# Antibody mutations against a DUF2470 domain-containing protein

The target is a DUF2470 domain-containing protein from Gammaproteobacteria.

Target sequence: MAISQEHLAGIISHMNDDHEDALVLYAHAFVDRKDVTSAKLVDLDRDTITLELADGERLIVPVTAPIETAGDAHKVLVAMVKQGREKLAS

Starting antibody Fv, numbered sequentially along each chain: VH: QVQLQQSGAELARPGASVKLSCKATGYDLTKYILQWVKQRPGQGMEWIGAIDAGFEVIRYTQKFKGKATLTADKSSSTAFMQLRSLASEDSAVYYCARLSYINGESALDYWGQGTTLTVSS VL: QAVVTQESALTTSPGETVTLTCRSSTGAVTEANKANWVQEKPDHLFTGLIGGTSFRIPGVPARFSGSLIGDKAALTITGAQTEDEAIYFCALRYGPHLVFGGGTKLTVL

Computed backbone of the complex, before any changes:
């Protein structure tokens, strides 16, 4: 993975500060954890993101496309919101 | 070379609507959150809300729900704020500002020049 | 809603160190509030100075620094210059929401 520590910290802060609702959506849609009401992003790699739940449980969520760069991370996380909404609406 | 260029001054009558614009150049509008702020003379600044054009998330302060509508046009790299049912208290200077994450730190790094709105009775 | 409070006005002299503060009505200001400092000069010229409590935005002179002091966020100008005469706003985050202070008018005589 070619994402620097600085870029990774920015992605994590952005998602946690501004998009906690998206993180919860990912848990609901992609790993069927409809019990989740709060989540923090703690890590990501090429194939997964890692969420930390309110009780400290770590939840691994597969991404829907590979993340190789910081630009990929943004695109994939944005796409997953749309994909998750569609999945839950069915 | 990041720049936020806001539309020109507006004069409106009470009850009308206006649509203010904020054109972003030098960066991808969809990668940053854009804030909207109101400043009245002799008063501090009032946060109206924010739009994340990438994640398609819009947030408002309670006072501005129903008053302000934030939108963005990705193809023209322009964000908009529509204000409806204008009244004298809506006379103010309105700013857009970019929220960035630099090394994990959030910063209001670039500001538009402001749009003055005057609502005359 | 939280109220963010700043000094209304402060006066300093060239070469002096001055500290502006930013208080939250909800309790101590912490790193979670991501304090931002913004400078307003005449004709509505706004410039970002500090983000994330202490991160100096690139291009901002090194005499500007941000910190937490006690229960407040602080902007310190070390060796104030006459061009630093301006209004300074702080902004604090509360989740996805942002609240601005009333601004501090800094006079440099």
């Amino acid at each position: 993975m070619a994402i620097s520590q600085e870029h990774l910290a920015g992605i994590i802060s952005h998602m946690n500060d501004d998009h906690e609702d998206a993180l919860v959506l990912y848990a609901h849609a992609f790993v069927d954890r409809k019990d989740v009401t709060s989540a923090k992003l703690v890590d990501l790699d090429r194939d997964t993101i890692t969420l930390e739940l309110a009780d400290g449980e770590r939840l691994i969520v597969p991404v829907t496309a590979p993340i190789e760069t910081a630009g990929d991370a943004h695109k994939v996380l944005v796409a997953m919101v749309k994909q998750g909404r569609e999945k839950l609406a069915s | 070379q990041v720049q936020l260029q806001q539309s020109g001054a507006e004069l409106a009558r009470p009850g009308a609507s206006v649509k203010l614009s904020c054109k972003a150049t030098g960066y991808d509008l969809t990668k940053y959150i854009l804030q909207w702020v109101k400043q009245r003379p002799g008063q501090g600044m009032e946060w109206i809300g924010a739009i994340d054009a990438g994640f398609e998330v819009i947030r408002y302060t309670q006072k501005f729900k129903g008053k302000a509508t934030l939108t963005a046009d990705k193809s023209s790299s322009t964000a908009f704020m529509q204000l409806r049912s204008l009244a004298s208290e809506d006379s103010a200077v309105y700013y857009c500002a970019r929220l960035s994450y630099i090394n994990g730190e959030s910063a209001l790094d670039y500001w538009g020049q402001g749009t003055t709105l005057t609502v005359s009775s | 809603q939280a109220v963010v409070t700043q000094e209304s006005a402060l006066t300093t002299s060239p070469g002096e160190t001055v500290t502006l503060t930013c208080r939250s009505s909800t309790g101590a200001v912490t790193e979670a509030n991501k304090a931002n400092w913004v400078q307003e000069k005449p004709d509505h010229l706004f410039t970002g100075l500090i983000g994330g409590t202490s991160f100096r935005i690139p291009g901002v002179p090194a005499r500007f620094s941000g910190s937490l002091i006690g229960d407040k966020a602080a902007l310190t100008i070390t060796g104030a210059q006459t061009e630093d005469e301006a209004i300074y706003f702080c902004a604090l985050r509360y989740g996805p929401h942002l609240v601005f202070g009333g601004g501090t008018k800094l006079t440099v005589l």

All structures and binding outcomes here come from prediction, not experiment.

## Round 1: heavy L99H and G104N

Predicted binding is weaker with heavy L99H and G104N, so the starting design remains the baseline. In CDR-H3, Leu99 only grazes target Asp18, and histidine makes no steady contact. Asn104 packs against target Ala9 and Gly10 but lacks the backbone hydrogen bond from Gly104 to target Ser13. Heavy Asn103 also leaves target Glu6. These losses may outweigh a new hydrogen bond between light Lys34 and Ser13.

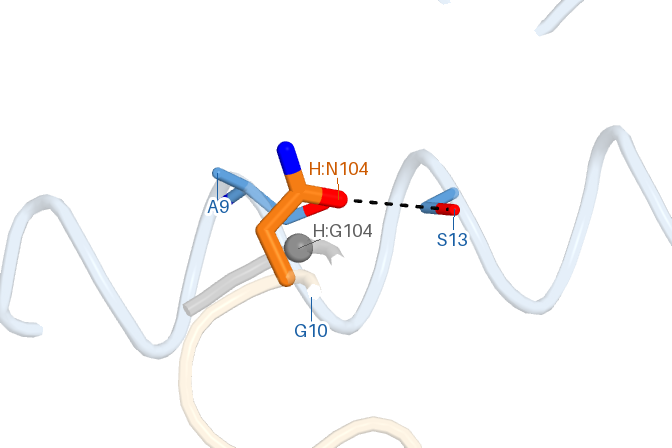
Heavy G104N beside target Ala9, Gly10 and Ser13, with the old side chain gray, the new one orange and target residues blue. Here and below, any dashes link polar atoms that lie close in one sampled model; some don't hold up in repeat predictions, and the text doesn't count them.

## Round 2: heavy T30R and F55A

Heavy T30R and F55A are predicted to destabilize the complex severely, and both are dropped. In the baseline, the backbone of Thr30 in CDR-H1 hydrogen-bonds to target His74, while Phe55 in CDR-H2 rests against target Met15, His19, Leu77, Val78 and Val81. The variant cannot be placed reliably. Alanine would leave that largely hydrophobic patch uncovered, although Arg30 may contribute too.

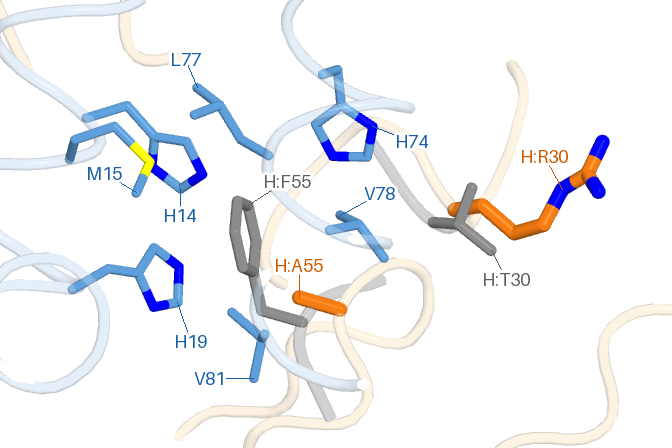
Heavy F55A and T30R, overlaid on the baseline pose, near target Met15, His19, His74, Leu77, Val78 and Val81.

## Round 3: heavy V57R and Y101F

With heavy V57R and Y101F, predicted binding is much weaker, and the baseline stands. Val57 in CDR-H2 packs against target His19. Tyr101 in CDR-H3 lies along the target helix bearing Gly10, Ser13 and His14, and hydrogen-bonds to its Asp17 and Asp18. No dependable pose emerges, but phenylalanine lacks the hydroxyl suited to those carboxylates, and arginine could crowd His19.

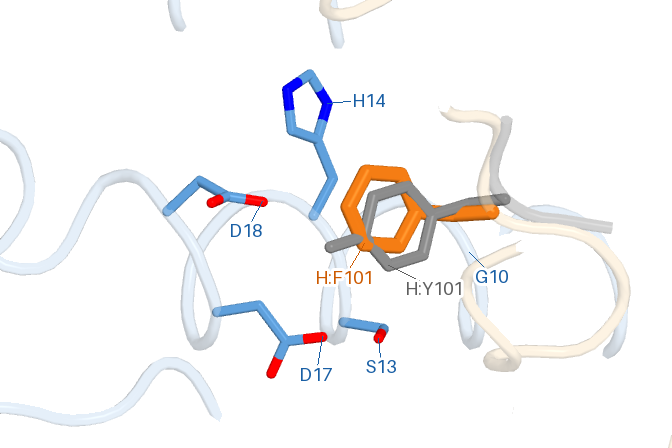
Heavy Y101F with target Gly10, Ser13, His14, Asp17 and Asp18.

## Round 4: heavy G104A and light R93F

Combining heavy G104A with light R93F is predicted to be very harmful, so neither is kept. Gly104 supplies the backbone bond to target Ser13, and Arg93 in CDR-L3 forms a salt bridge with target Asp18. The variant's pose is uncertain. Phenylalanine cannot pair with an acid, which is a plausible cause, but the alanine's share is unknown.

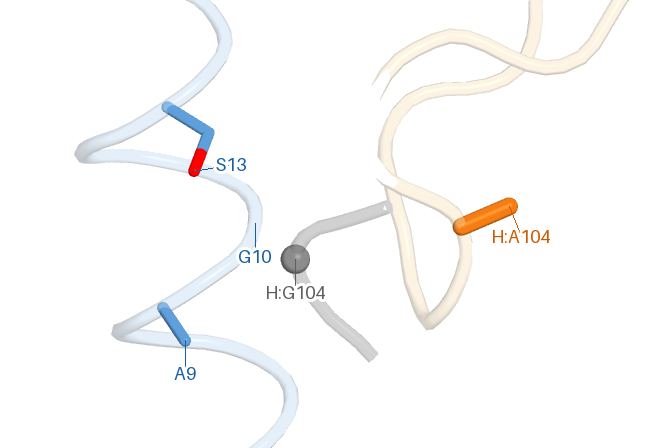
Heavy G104A, overlaid on the baseline pose, beside target Ala9, Gly10 and Ser13.

## Round 5: heavy T30S and light R93K

Heavy T30S and light R93K are predicted to strengthen binding, and this variant becomes the baseline. Both are conservative: Ser30 retains the backbone bond to target His74, and Lys93 retains the salt bridge to target Asp18. Heavy framework Lys74 also no longer sits close to target Lys82. Relief of that repulsion may help, though the contacts do not identify which mutation is responsible.

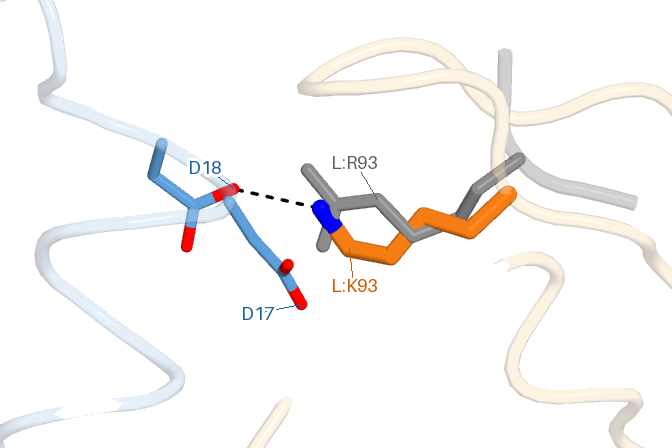
Light R93K next to target Asp17 and Asp18.

## Round 6: heavy K31R, N103G and A107V

Together, heavy K31R, N103G and A107V are predicted to stabilize the complex greatly, and all three enter the baseline. In CDR-H1, Arg31 extends the lysine's packing on target His74 to Gly71, despite approaching the positive target Lys75. In CDR-H3, Gly103 trades the asparagine's contact with target Glu6 for a hydrogen bond between its backbone and that of target Gly10. Removing the side chain may let the loop settle closer to the helix. Position 107 has no steady target contact with either residue. The gain belongs to the combination.

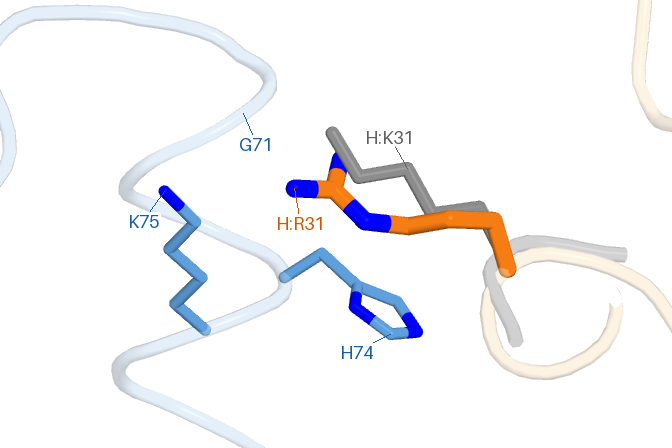
Heavy K31R with target Gly71, His74 and Lys75.

## Round 7: heavy S30A and I102Q

The pair heavy S30A and I102Q is predicted to be harmless, but with no real gain the baseline stays. Before and after, position 30 only brushes target His74, and position 102 in CDR-H3 only brushes target Glu6. Heavy Tyr101 loses its packing on target Asp18 at little apparent cost. These marginal positions seem to tolerate some change in polarity.

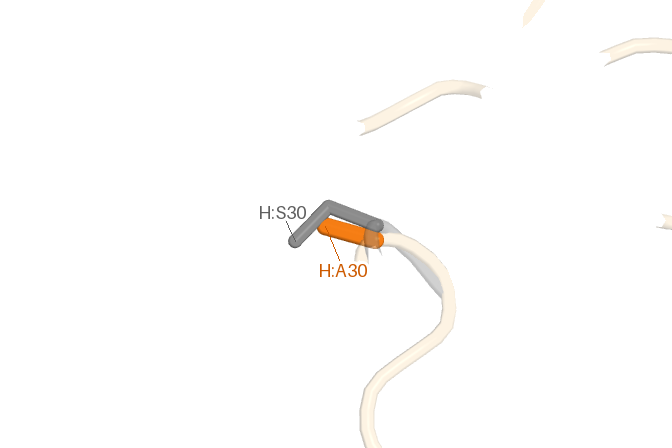
Heavy S30A, with no target residue near enough to draw.

## Round 8: heavy G54R and F55Y

Predicted binding becomes far weaker with heavy G54R and F55Y, and both are discarded. Gly54 in CDR-H2 lightly touches target Val78, beside the patch covered by Phe55. The variant has no trustworthy pose. A bulky charge and an added hydroxyl could each be costly against such a nonpolar surface.

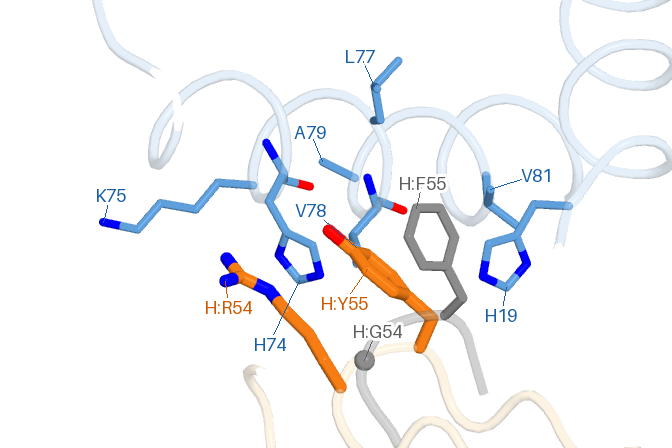
Heavy F55Y and G54R, overlaid on the baseline pose, near target His19, His74, Lys75, Leu77, Val78 and Val81.

## Round 9: heavy D52E and Y101N

Heavy D52E and Y101N are predicted to weaken binding sharply, leaving the baseline unchanged. In CDR-H2, Glu52 keeps the aspartate's hydrogen bond to target His19 and adds one to His14, but loses the packing on His19. Asn101 still touches target Gly10 and His14, yet no longer bonds to Asp17 or Asp18. Light Lys34 gains a bond to target Ser13. As in round 3, the result suggests that tyrosine's reach and hydroxyl matter, though neither round isolates them.

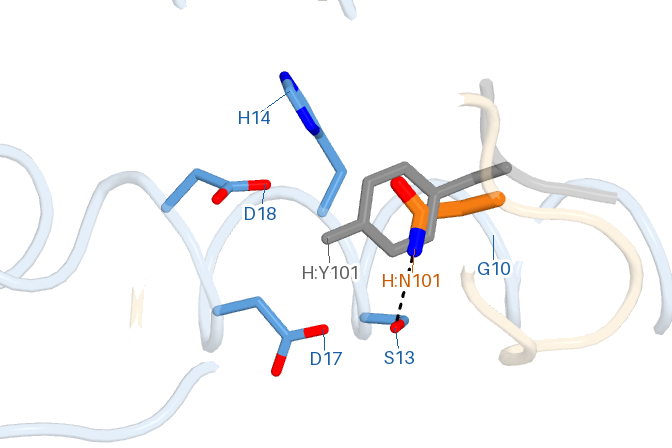
Heavy Y101N with target Gly10, Ser13, His14, Asp17 and Asp18.

## Round 10: heavy G104R and light K34H

Predicted binding is stronger with heavy G104R and light K34H, and both carry forward into the baseline. Arg104 preserves the backbone bond to target Ser13, so this position can accommodate a large side chain. In CDR-L1, His34 replaces the lysine's salt bridge to target Asp17 with a hydrogen bond, while light Lys93 now bridges both Asp17 and Asp18. This rearrangement around the acids may explain the gain, even though heavy Tyr101 loses its packing on Asp18.

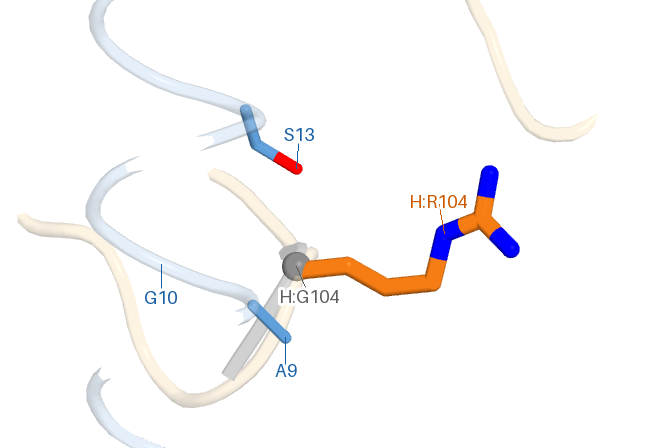
Heavy G104R beside target Ala9, Gly10 and Ser13.

## Round 11: heavy G54F and F55L

Heavy G54F with F55L is predicted to destabilize the complex substantially, and the baseline holds. Phe54 gains packing on target His14, Met15, His74 and Leu77, plus a backbone bond to His74. Leu55 keeps most of the old ring's partners but misses target Val81.

Elsewhere, heavy Arg31 leaves His74, heavy Ile33 and Tyr101 lose their contacts with target Asp18, and heavy Asp52 approaches that like charge. Despite new hydrogen bonds to target His14 and His19, the added bulk appears to disturb the surrounding fit.

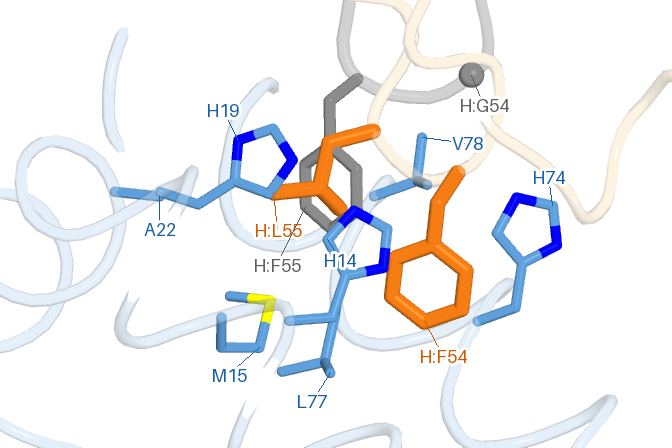
Heavy F55L and G54F among target His14, Met15, His19, His74, Leu77 and Val78.

## Round 12: heavy F55L and R104N

The mutations heavy F55L and R104N are predicted to be very harmful and are not retained. Without a credible pose, the fate of the hydrophobic packing and the bond to target Ser13 is unknown. Leucine may cover the patch less well than phenylalanine, but Asn104 also accompanied weaker predicted binding in round 1, so either could contribute.

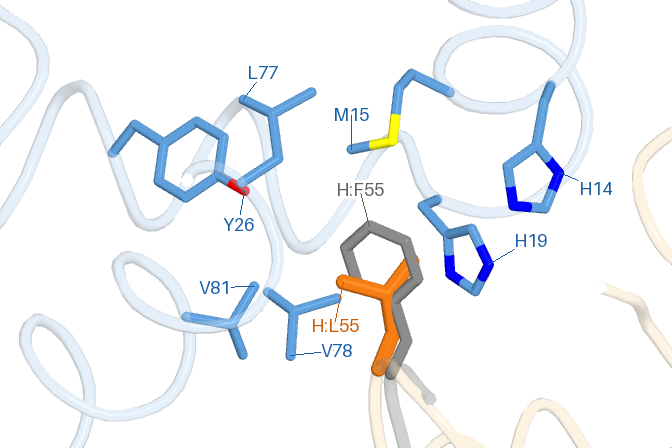
Heavy F55L near target Met15, His19, Leu77, Val78 and Val81.

## Round 13: heavy R59E and light P96G

Heavy R59E and light P96G are predicted to weaken binding greatly, so the baseline is kept. Arg59 in CDR-H2 hydrogen-bonds to the backbone of target Asp18, whereas Glu59 makes no lasting contact. In CDR-L3, Pro96 skims target Asp17 and Asp18, and Gly96 gains a bond between its backbone and that of Asp17. That gain is probably outweighed by reversing a charge near the acids, or by loosening the loop.

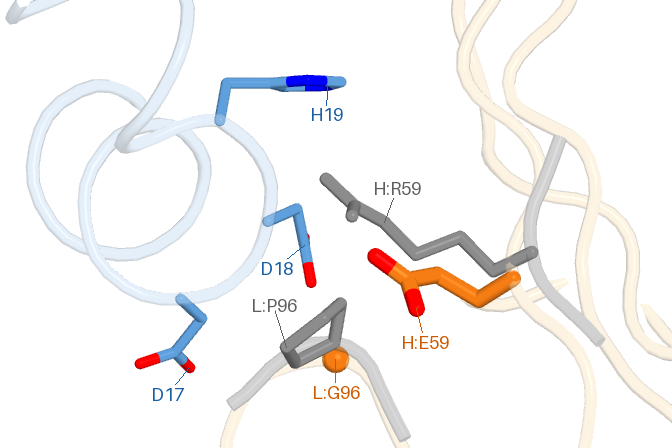
Light P96G and heavy R59E around target Asp17, Asp18 and His19.

## Round 14: heavy I33R and D52N

After heavy I33R and D52N, predicted binding is much weaker, and neither is adopted. In CDR-H1, Arg33 exchanges the isoleucine's packing on target His14 and Asp18 for a salt bridge to Asp18. Asn52 loses the hydrogen bond to target His19, and light Lys93 loses its bridge to target Asp17. A new charge pair seems a poor trade for those established contacts.

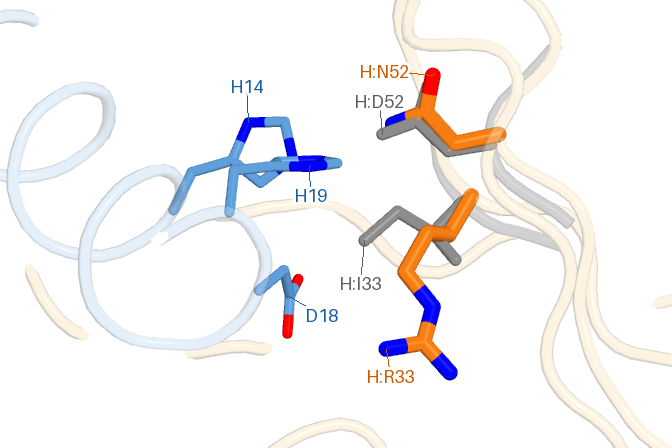
Heavy D52N and I33R with target His14, Asp18 and His19.

## Round 15: heavy I102V and light G95L

Heavy I102V with light G95L is predicted to destabilize the complex considerably, and the baseline stays. Val102, like isoleucine, scarcely reaches target Glu6. In CDR-L3, Leu95 packs against target Asp17, which glycine only grazed. Heavy Asp52 gains a bond to target His14, but light His34 loses its bond to Asp17 and light Lys93 its bridge to Asp18. The leucine probably crowds this polar network.

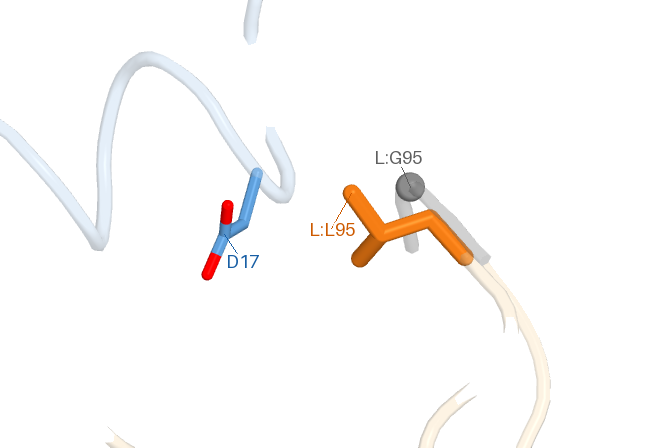
Light G95L beside target Asp17.

## What this target wants from a binder

The best design comes from round 10, with much stronger predicted binding than the start. It carries heavy T30S, K31R, N103G, G104R and A107V, and light K34H and R93K.

Final sequence: VH: QVQLQQSGAELARPGASVKLSCKATGYDLSRYILQWVKQRPGQGMEWIGAIDAGFEVIRYTQKFKGKATLTADKSSSTAFMQLRSLASEDSAVYYCARLSYIGRESVLDYWGQGTTLTVSS VL: QAVVTQESALTTSPGETVTLTCRSSTGAVTEANHANWVQEKPDHLFTGLIGGTSFRIPGVPARFSGSLIGDKAALTITGAQTEDEAIYFCALKYGPHLVFGGGTKLTVL

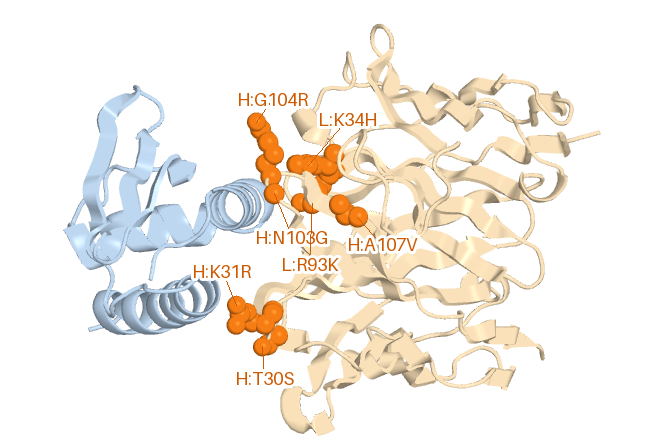
The final complex, with the target pale blue, the binder pale orange and side chains that differ from the start as orange spheres.

Because mutations always came in groups, preferences at single positions are inferences. The predictions favor phenylalanine at heavy 55 over the hydrophobic patch of target Met15, Leu77, Val78 and Val81, with glycine beside it at 54. Around target His14 and His19, they favor retaining heavy Ile33, Asp52 and Val57.

For target Asp17 and Asp18, the favored partners are hydrogen-bond donors and positive charges: heavy Tyr101 and Arg59, and light His34 and Lys93. Heavy Gly103 and Arg104 hold target Gly10 and Ser13 through backbone bonds, while heavy Arg31 packs against target Gly71 and His74. Heavy 30 and 102 appear more tolerant.

The predictions argue against replacing heavy Phe55 or Tyr101, adding bulk at heavy 54 or light 95, and removing positive charge at heavy 59 or light 93. New contacts tend not to help when they displace the existing network around the target's aspartates.